User: What surface does this antibody Fv cover on its target, tRNA lysidine(34) synthetase TilS from the Terrabacteria group?

Target, possibly a single domain: MENNNNVCRLLRNDYIEPLYIRTRKHGDKICSKGMTGHQKVKDIFIDKKIPMKDRDLWPIVVDATDTIIWIPGIKKSKIDKSNKEKYDIILKYY

Starting design: VH: EVQLVESGGGLVQPGGSLRLSCAASEITFDNYVDRWVRQAPGKGLEWVSDITTYGTTHYADSVKGRFSISRDNSKNTMYLQMSDLRAEDTAVYYCARIEKESGEIKKVWGQGTTVTVSS VL: DIQMTQSPASLSASVGDRVTISCQASQDIGSYLNWYQHKPGRAPKLLIFDATKLDTGVPSRFSGSGSGTHFTLTISSLQPEDIATYYCLQTFTFPLTFGGGTKVEIK

Backbone model:
Amino acid sequence: MENNNNVCRLLRNDYIEPLYIRTRKHGDKICSKGMTGHQKVKDIFIDKKIPMKDRDLWPIVVDATDTIIWIPGIKKSKIDKSNKEKYDIILKYY
Amino acid sequence: EVQLVESGGGLVQPGGSLRLSCAASEITFDNYVDRWVRQAPGKGLEWVSDITTYGTTHYADSVKGRFSISRDNSKNTMYLQMSDLRAEDTAVYYCARIEKESGEIKKVWGQGTTVTVSS
Amino acid sequence: DIQMTQSPASLSASVGDRVTISCQASQDIGSYLNWYQHKPGRAPKLLIFDATKLDTGVPSRFSGSGSGTHFTLTISSLQPEDIATYYCLQTFTFPLTFGGGTKVEIK
């Protein structure tokens, strides 16, 4: 229920504005929700069986420090909040 | 306590170049963005440029192609290389650092350095 | 680019007065609006972030409201130390853009 990768909930103090969307860069990694340490975006795309043609076009949400916050539909970072926690904004992927 | 000190301001002729520096006294977090904001005489504040610890940059339209932001992590210093300077670039330039770590944001500003573009 | 329009450009009020400054965005920016206080010779000082949230150490007489395209900064009881120019800043997208400023004076 709270593991819906099409929705990301954030507290304002957990990121530096503005948020922006980009495509992947070499060496990209995310500090994934529920895990210690970082996962490489390359490995996440492989594990999720994302078609090769889609990987360079997939949206990645980052904050002003260029830290990955959310890979829509695929993976949320440690700063994602459940709908039972307080949050300031909700982002949705359709 | 983190302090930011700008330097490199001064008088320069139109078309000239100048490099501003912003030195930080210490590192408290390892993930941050460095920012330049300026104010021309009699004008409001204007955002100029950002640079991340990873080297990602953003620029205001008014300075794209003329200004280049960079950083030297070993010196905990960022730079603003200004080229093809124009009268409208005359301003006090402030540097800022916004640092984040799990649930904590710190914002620090320098005191400003003055750039005057005049013949 | 997002244009930010502040009004009034200047105002004069007495100590203790309630002061309201408005800021209009050229498009919906949600709550991604900050308010800054700027005094000559000083660095800008953040007062309000996320449209309504008071920054640490800022007096409670300052408050922010609004979302979308229209925002206000309110000083509930103006103090002499509040003489400054006030700026809104949108942080929704690059390039970041300030409003034109509102100069507040004591009469």
């Amino acid at each position: 229920m709270e593991n819906n990768n099409n929705v990301c909930r954030l507290l304002r103090n957990d990121y530096i504005e503005p948020l922006y969307i980009r495509t992947r860069k070499h060496g990209d990694k995310i500090c994934s929700k529920g895990m210690t340490g970082h996962q490489k975006v390359k490995d996440i795309f492989i594990d999720k069986k994302i078609p090769m043609k889609d990987r360079d076009l997939w949206p990645i949400v980052v904050d002003a420090t260029d830290t990955i916050i959310w890979i829509p539909g695929i993976k949320k970072s440690k700063i994602d909040k459940s709908n039972k926690e307080k949050y300031d904004i909700i982002l949705k992927y359709y | 306590e983190v302090q930011l000190v700008e330097s490199g301001g001064g008088l320069v002729q139109p078309g000239g170049s100048l490099r501003l520096s912003c030195a930080a006294s210490e590192i408290t977090f390892d993930n941050y963005v460095d920012r330049w904001v300026r104010q021309a005489p009699g004008k409001g504040l204007e955002w100029v440029s950002d640079i991340t610890t990873y080297g990602t940059t953003h620029y205001a339209d008014s300075v794209k192609g003329r200004f280049s932001i960079s950083r030297d992590n070993s010196k905990n210093t960022m730079y603003l290389q200004m080229s093809d300077l124009r009268a409208e670039d005359t301003a006090v330039y402030y540097c800022a650092r916004i640092e984040k770590e799990s649930g904590e944001i710190k914002k620090v500003w320098g005191q400003g350095t003055t750039v005057t573009v005049s013949s | 680019d997002i244009q930010m329009t502040q009004s009034p450009a200047s105002l004069s009020a007495s100590v203790g007065d309630r002061v309201t400054i408005s800021c209009q965005a050229s498009q919906d920016i949600g709550s991604y609006l900050n308010w800054y206080q700027h005094k000559p010779g000083r660095a800008p000082k953040l007062l309000i972030f996320d449209a309504t949230k008071l920054d640490t150490g800022v007096p409670s007489r300052f408050s922010g409201s609004g979302s979308g395209t229209h925002f206000t900064l309110t000083i509930s009881s103006l103090q002499p130390e509040d003489i400054a120019t006030y700026y809104c800043l949108q942080t929704f997208t690059f390039p970041l853009t300030f409003g034109g400023g509102t100069k507040v004076e004591i009469k």

Reply: It covers the target's stretch from Arg12 to Tyr20, along with Lys25, the loop around Thr65, and Asp88 and Ile89 on a strand. Numbering is sequential along each chain, not by an antibody scheme. Every structure and binding effect here is computed rather than measured.

User: Light-chain Phe94 rests against the target's Pro18 and Tyr20. How should Phe94Asp rank against the starting design?

Reply: Far below it, by prediction. No reliable pose emerges, so the aspartate's contacts are unknown. A small, charged group is probably a poor substitute for a ring lying against other rings.

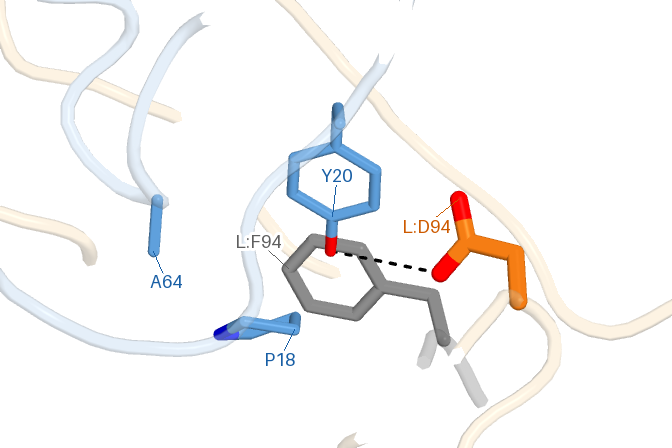
Light-chain Phe94Asp beside the target's Pro18, Tyr20 and Ala64, with the old side chain gray, the new one orange and target residues blue. Each close-up shows one of several predicted models, with close polar atoms joined by dashes; a bond that most other predictions lack is treated as absent in the text.

User: Light-chain Asn34 only grazes the target's Glu17. What's the verdict on Asn34Arg?

Reply: Neutral, with predicted binding about unchanged. The arginine forms a salt bridge with Glu17 but also nears the target's Arg12, so attraction and repulsion may cancel. The starting design remains the working design.

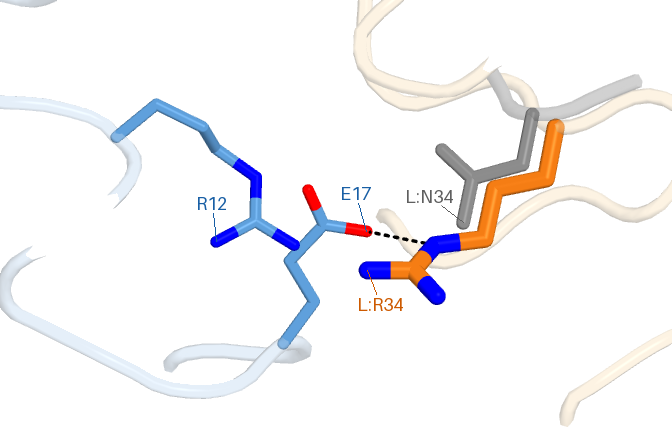
Light-chain Asn34Arg with the target's Arg12 and Glu17.

User: Heavy-chain Thr52 lies against the target's Thr65. Would Thr52Asn disrupt binding?

Reply: No, it is predicted to enhance binding, and it enters the working design. Asn52 keeps the Thr65 contact and hydrogen-bonds to the target's Asp66 and Ala64 backbone. Heavy-chain Val33 also settles against Ala64 and Thr65, while heavy-chain Asn31 and Thr56 lose some contact with this loop. The gain could reflect the overall fit rather than the new bonds themselves.

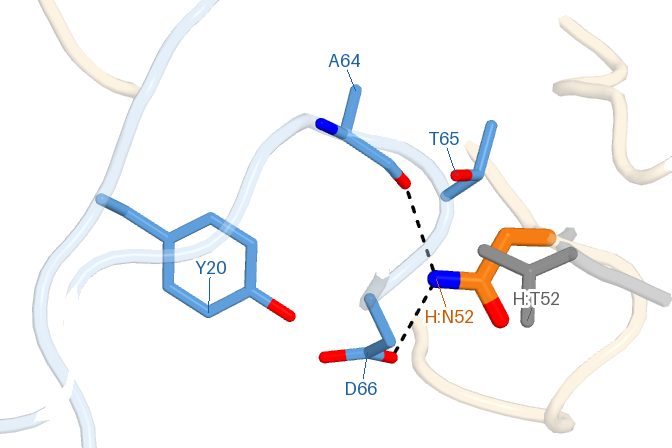
Heavy-chain Thr52Asn with the target's Ala64, Thr65 and Asp66.

User: Is heavy-chain Val33Leu deleterious, given that the valine now touches the target's Ala64 and Thr65?

Reply: No, the predictions find it advantageous, and it is carried forward. Leucine keeps Ala64 and trades Thr65 for the target's Ile16, so its longer reach probably buries more hydrophobic surface. Heavy-chain Lys100 also gains contact with the target's Asp14 and loses a salt bridge to Asp63.

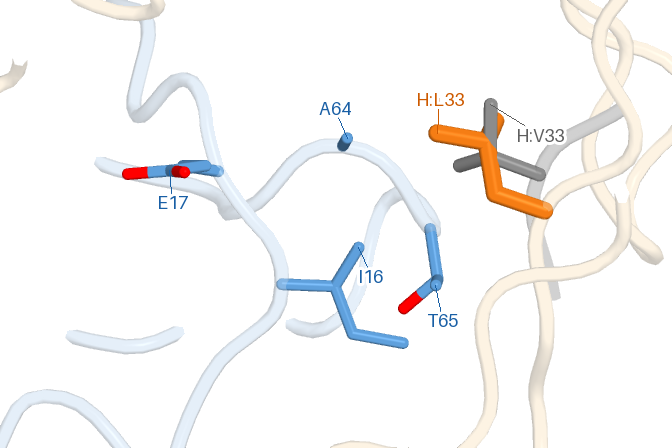
Heavy-chain Val33Leu with the target's Ile16, Ala64 and Thr65.

User: Light-chain Ser31 has no lasting contact with the target. If the working design acquires Ser31Asp, which way would binding move?

Reply: Sharply downward, in the predictions. The aspartate just brushes the target's Arg12, and light-chain Asp50 ends up near the target's Glu17, a like charge. Heavy-chain Leu33 loses Ile16, and light-chain Phe49 loses its contact with Arg12. Extra negative charge may unsettle an already acidic neighbourhood.

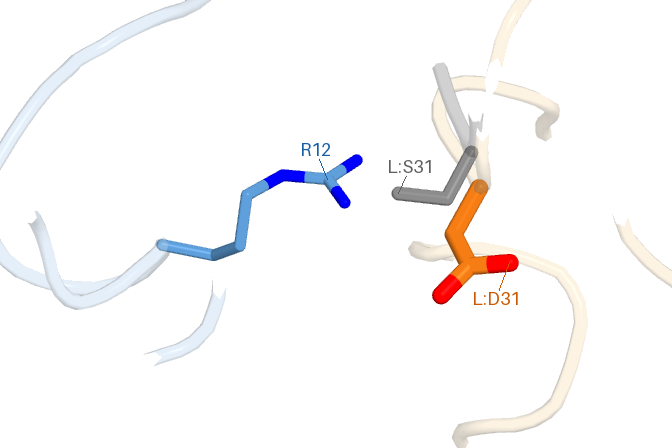
Light-chain Ser31Asp with the target's Arg12.

User: Heavy-chain Leu33 sits against the target's Ile16 and Ala64. Does the Leu33Asn design hold on as well?

Reply: No, it is expected to hold on far less well. Asparagine keeps Ala64 but loses Ile16. Since it is similar to leucine in size, its polarity is the likely problem at this hydrophobic spot.

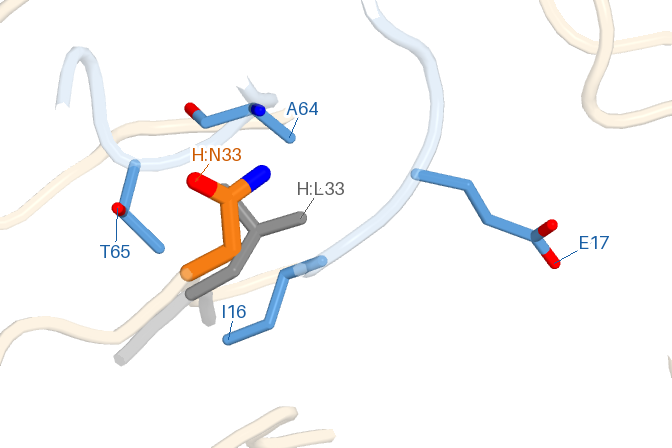
Heavy-chain Leu33Asn with the target's Ile16 and Ala64.

User: Light-chain Phe49, in the framework, leans on the target's Arg12. How should Phe49Pro rank against the working design?

Reply: About level in predicted binding, and it is not kept. Proline makes no persistent target contact, which suggests that the ring's contact with Arg12 contributes little.

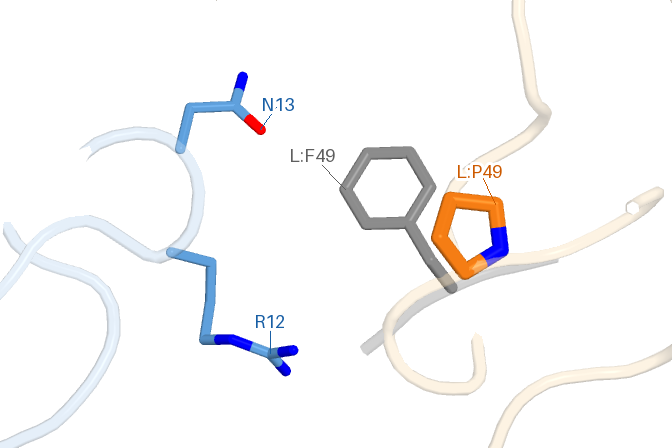
Light-chain Phe49Pro with the target's Arg12 and Asn13.

User: Light-chain Phe92, in CDR-L3, skims the target's Pro18 and Leu19. What's the verdict on Phe92Pro?

Reply: Strongly unfavourable, with much weaker predicted binding. Proline still skims Pro18, but distant contacts change. Heavy-chain Leu33 loses the target's Ile16, heavy-chain Thr56 its hydrogen bond to Asp66, and light-chain Phe49 its contact with Arg12. New contacts from heavy-chain Tyr54 and Ile105 do not compensate. Proline's constrained backbone may reshape the loop and shift the whole fit.

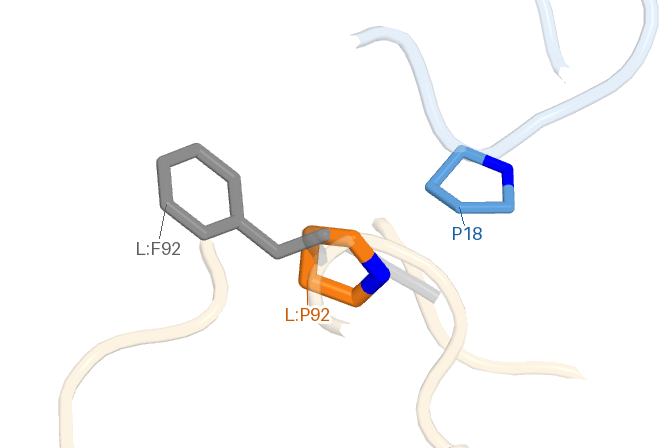
Light-chain Phe92Pro with the target's Pro18.

User: Would light-chain Phe94Leu disrupt binding? The phenylalanine still covers the target's Pro18 and Tyr20.

Reply: Yes, predicted binding is weaker. Leucine retains Pro18 but misses Tyr20. Hydrophobicity alone seems insufficient, and spanning both residues probably takes a broad ring.

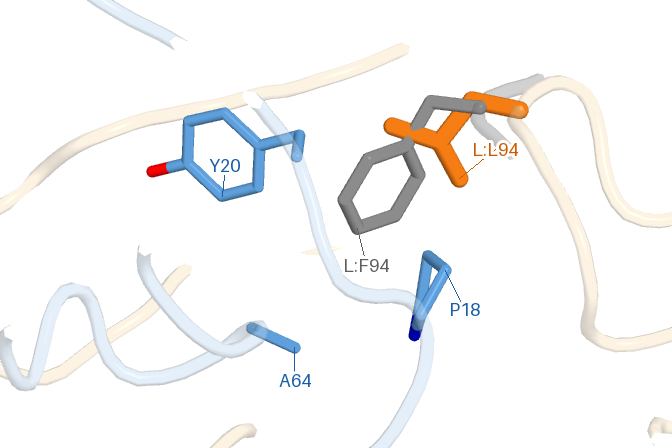
Light-chain Phe94Leu with the target's Pro18 and Tyr20.

User: Is light-chain Phe94Trp, replacing that same ring against Pro18 and Tyr20, deleterious?

Reply: No, it is computed to be advantageous and joins the working design. Tryptophan keeps both contacts and also reaches the target's Ala64. Its larger aromatic face probably covers more of the patch, consistent with the losses for leucine and aspartate.

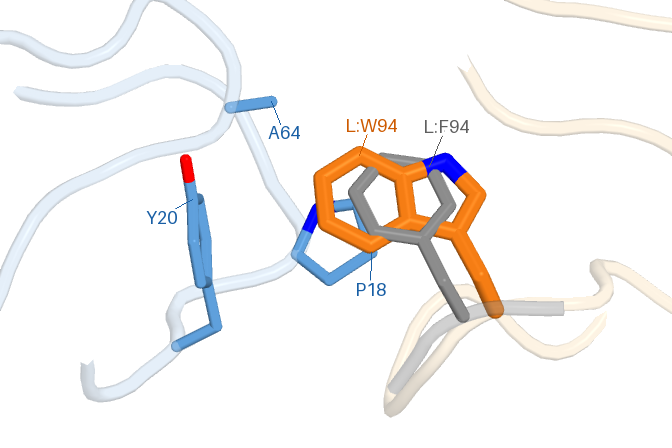
Light-chain Phe94Trp with the target's Pro18, Tyr20 and Ala64.

User: Heavy-chain Lys100 touches the target's Asp14 and Ile16 and hydrogen-bonds to the Asp14 backbone. Which way would Lys100Arg move binding?

Reply: Probably nowhere, as the prediction stays flat. Arginine preserves the backbone bond and the Ile16 contact, though it no longer lies against Asp14. Either long, positive side chain seems to serve, and lysine stays.

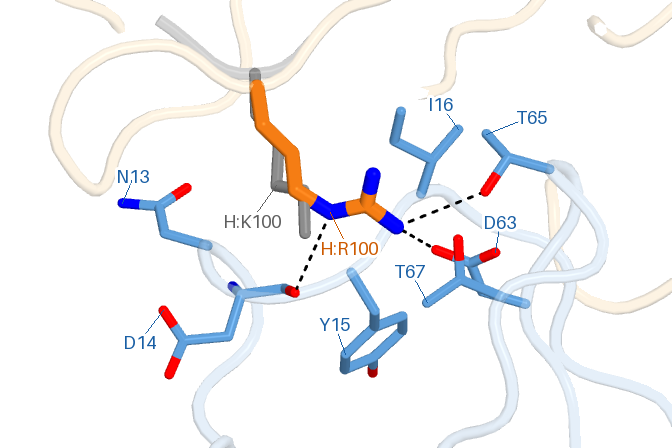
Heavy-chain Lys100Arg with the target's Asp14 and Ile16.

User: Heavy-chain Asn52 touches the target's Thr65 and hydrogen-bonds to Asp66 and the Ala64 backbone. Does the Asn52Ser design hold on as well?

Reply: Yes, about as well in the predictions. Serine keeps only the Thr65 contact, so those hydrogen bonds appear dispensable and cannot fully explain asparagine's earlier gain. Asn52 is retained.

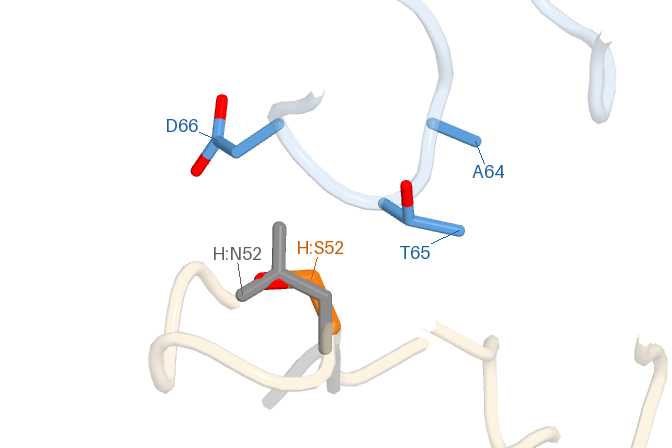
Heavy-chain Asn52Ser with the target's Ala64, Thr65 and Asp66.

User: Heavy-chain Asn31 meets the target's Thr65 and hydrogen-bonds to Thr67. Where should Asn31Asp rank?

Reply: Level with the working design, by prediction, so it is set aside. Aspartate stays against Thr65 without the Thr67 bond, and heavy-chain Thr56 loses its hydrogen bond to the target's Lys25. Neither bond seems to matter much.

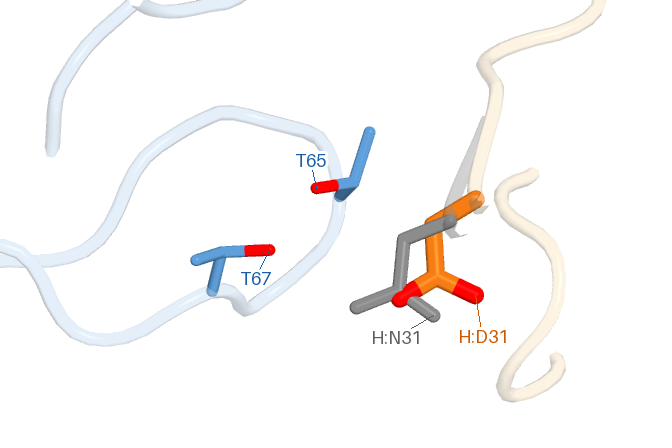
Heavy-chain Asn31Asp with the target's Thr65 and Thr67.

User: Heavy-chain Tyr32 makes glancing contact with the target's Ile16 and Thr65. What's the verdict on Tyr32Phe?

Reply: Neutral for predicted binding, and tyrosine stays. Phenylalanine makes the same faint contacts, suggesting that the hydroxyl adds little. The bond from heavy-chain Thr56 to the target's Lys25 again disappears without evident cost.

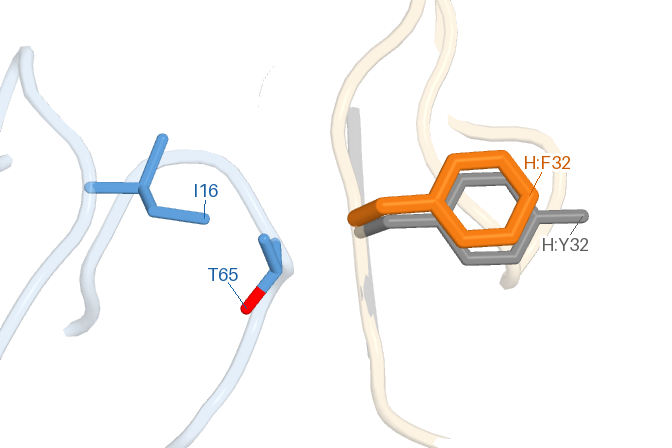
Heavy-chain Tyr32Phe with the target's Ile16 and Thr65.

User: Would light-chain Phe49Tyr, at the ring lying against the target's Arg12, disrupt binding?

Reply: No, modelled binding looks undisturbed. Tyrosine keeps Arg12 and hydrogen-bonds to the target's Asn13, while heavy-chain Thr56 loses its Lys25 bond. Together with the proline result, this suggests a permissive position. The edit is not kept.

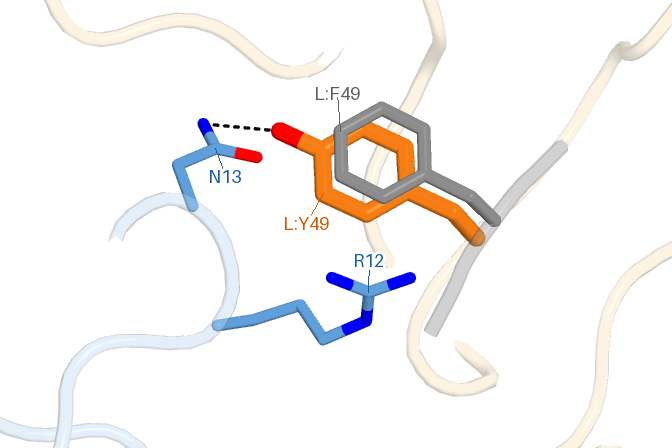
Light-chain Phe49Tyr with the target's Arg12 and Asn13.

User: In the working design, light-chain Asn34 now hydrogen-bonds to the target's Glu17. Is Asn34His deleterious?

Reply: No, it is predicted to be neutral, and asparagine stays. Histidine preserves that bond. Nearby, light-chain Tyr32 replaces Phe49 against the target's Arg12, and light-chain Asp50 forms a salt bridge with Arg12 while exchanging one like-charged target neighbour, Asp88, for another, Glu17. These shifts seem to balance out.

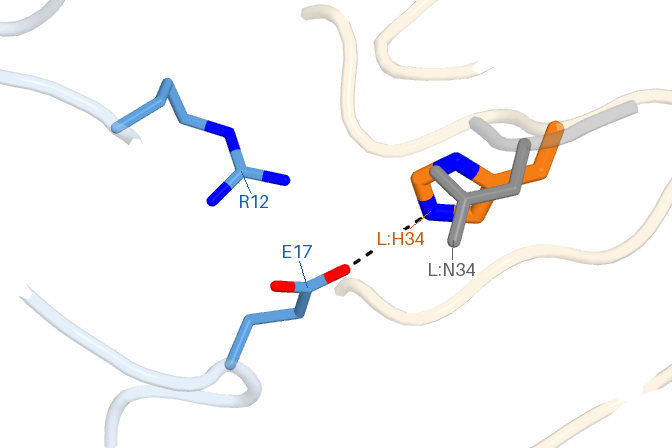
Light-chain Asn34His with the target's Arg12 and Glu17.

User: Heavy-chain Asn52 still engages the target's Ala64, Thr65 and Asp66. If the working design acquires Asn52Thr, which way would binding move?

Reply: Downward, according to the predictions. The restored threonine touches only Thr65, and heavy-chain Tyr54 and Thr56 both lose contact with Asp66. Serine lacks asparagine's hydrogen bonds without penalty, so threonine's extra methyl branch may be what fits poorly.

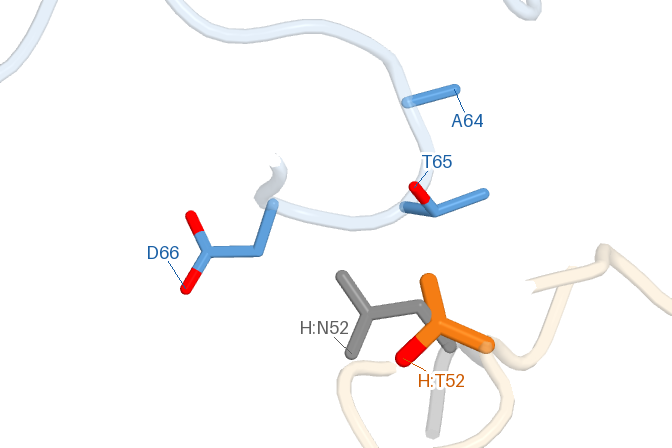
Heavy-chain Asn52Thr with the target's Ala64, Thr65 and Asp66.

User: Heavy-chain Arg35 hardly reaches the target's Glu17. Does the Arg35Thr design hold on as well?

Reply: No, it is expected to hold on less well. Threonine has no stable target contact. Heavy-chain Thr56 loses its Lys25 bond and heavy-chain Lys107 moves away from the target's Arg12, but these changes explain little. Arginine may offer longer-range attraction to Glu17 or support the neighbouring loops.

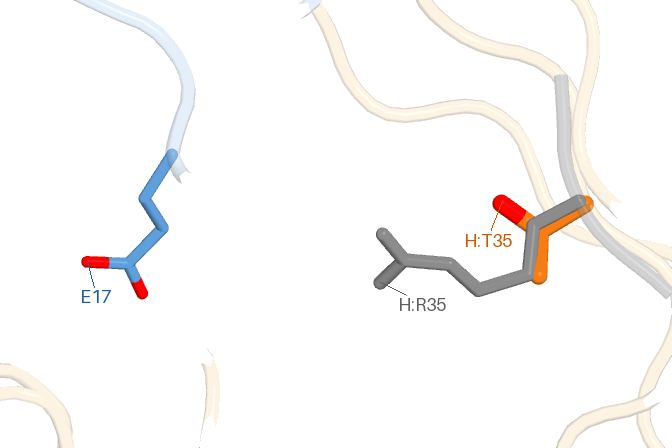
Heavy-chain Arg35Thr with the target's Glu17.

User: Which design comes out best overall?

Reply: The one with heavy-chain Val33Leu/Thr52Asn and light-chain Phe94Trp. Its predicted binding is far better than the starting design's, and its interface is modelled with confidence.

Final design: VH: EVQLVESGGGLVQPGGSLRLSCAASEITFDNYLDRWVRQAPGKGLEWVSDINTYGTTHYADSVKGRFSISRDNSKNTMYLQMSDLRAEDTAVYYCARIEKESGEIKKVWGQGTTVTVSS VL: DIQMTQSPASLSASVGDRVTISCQASQDIGSYLNWYQHKPGRAPKLLIFDATKLDTGVPSRFSGSGSGTHFTLTISSLQPEDIATYYCLQTFTWPLTFGGGTKVEIK

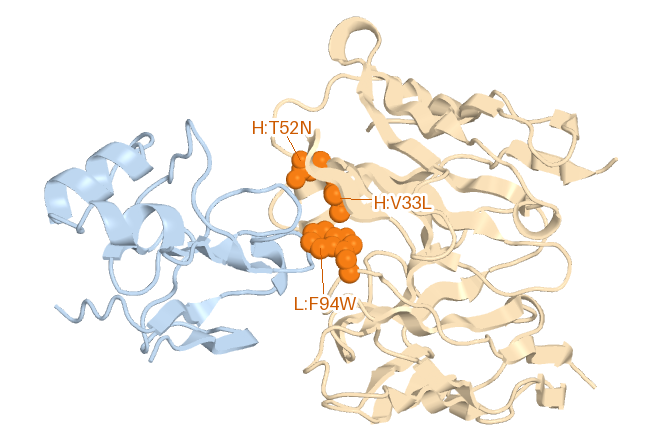
The whole final complex, with the target pale blue, the binder pale orange and side chains that differ from the start as orange spheres.

User: What does this target want from a binder?

Reply: The predictions favor hydrophobic coverage of the target's Ile16, Pro18, Tyr20 and Ala64. That means a large aromatic at light-chain 94, with tryptophan the best tried, and leucine at heavy-chain 33. Beside the target's Thr65 loop, they favor asparagine or serine at heavy-chain 52.

The target's Glu17 receives hydrogen bonds from light-chain Asn34 and Thr91. Light-chain Tyr32 lies against the target's Tyr15, Glu17 and Ile89, and light-chain Lys53 pairs with Asp88, though Thr91, Tyr32 and Lys53 are untested by edits. Heavy-chain 31, 32 and 100 and light-chain 34 and 49 tolerate the substitutions tried, and an added hydrogen bond or salt bridge does not guarantee a gain.

The predictions disfavor smaller or charged side chains at light-chain 94, a polar one at heavy-chain 33, and threonine at heavy-chain 52. They also favor keeping light-chain Ser31, light-chain Phe92 and heavy-chain Arg35, where aspartate, proline and threonine respectively weaken modelled binding even though the original residues make little or no contact with the target.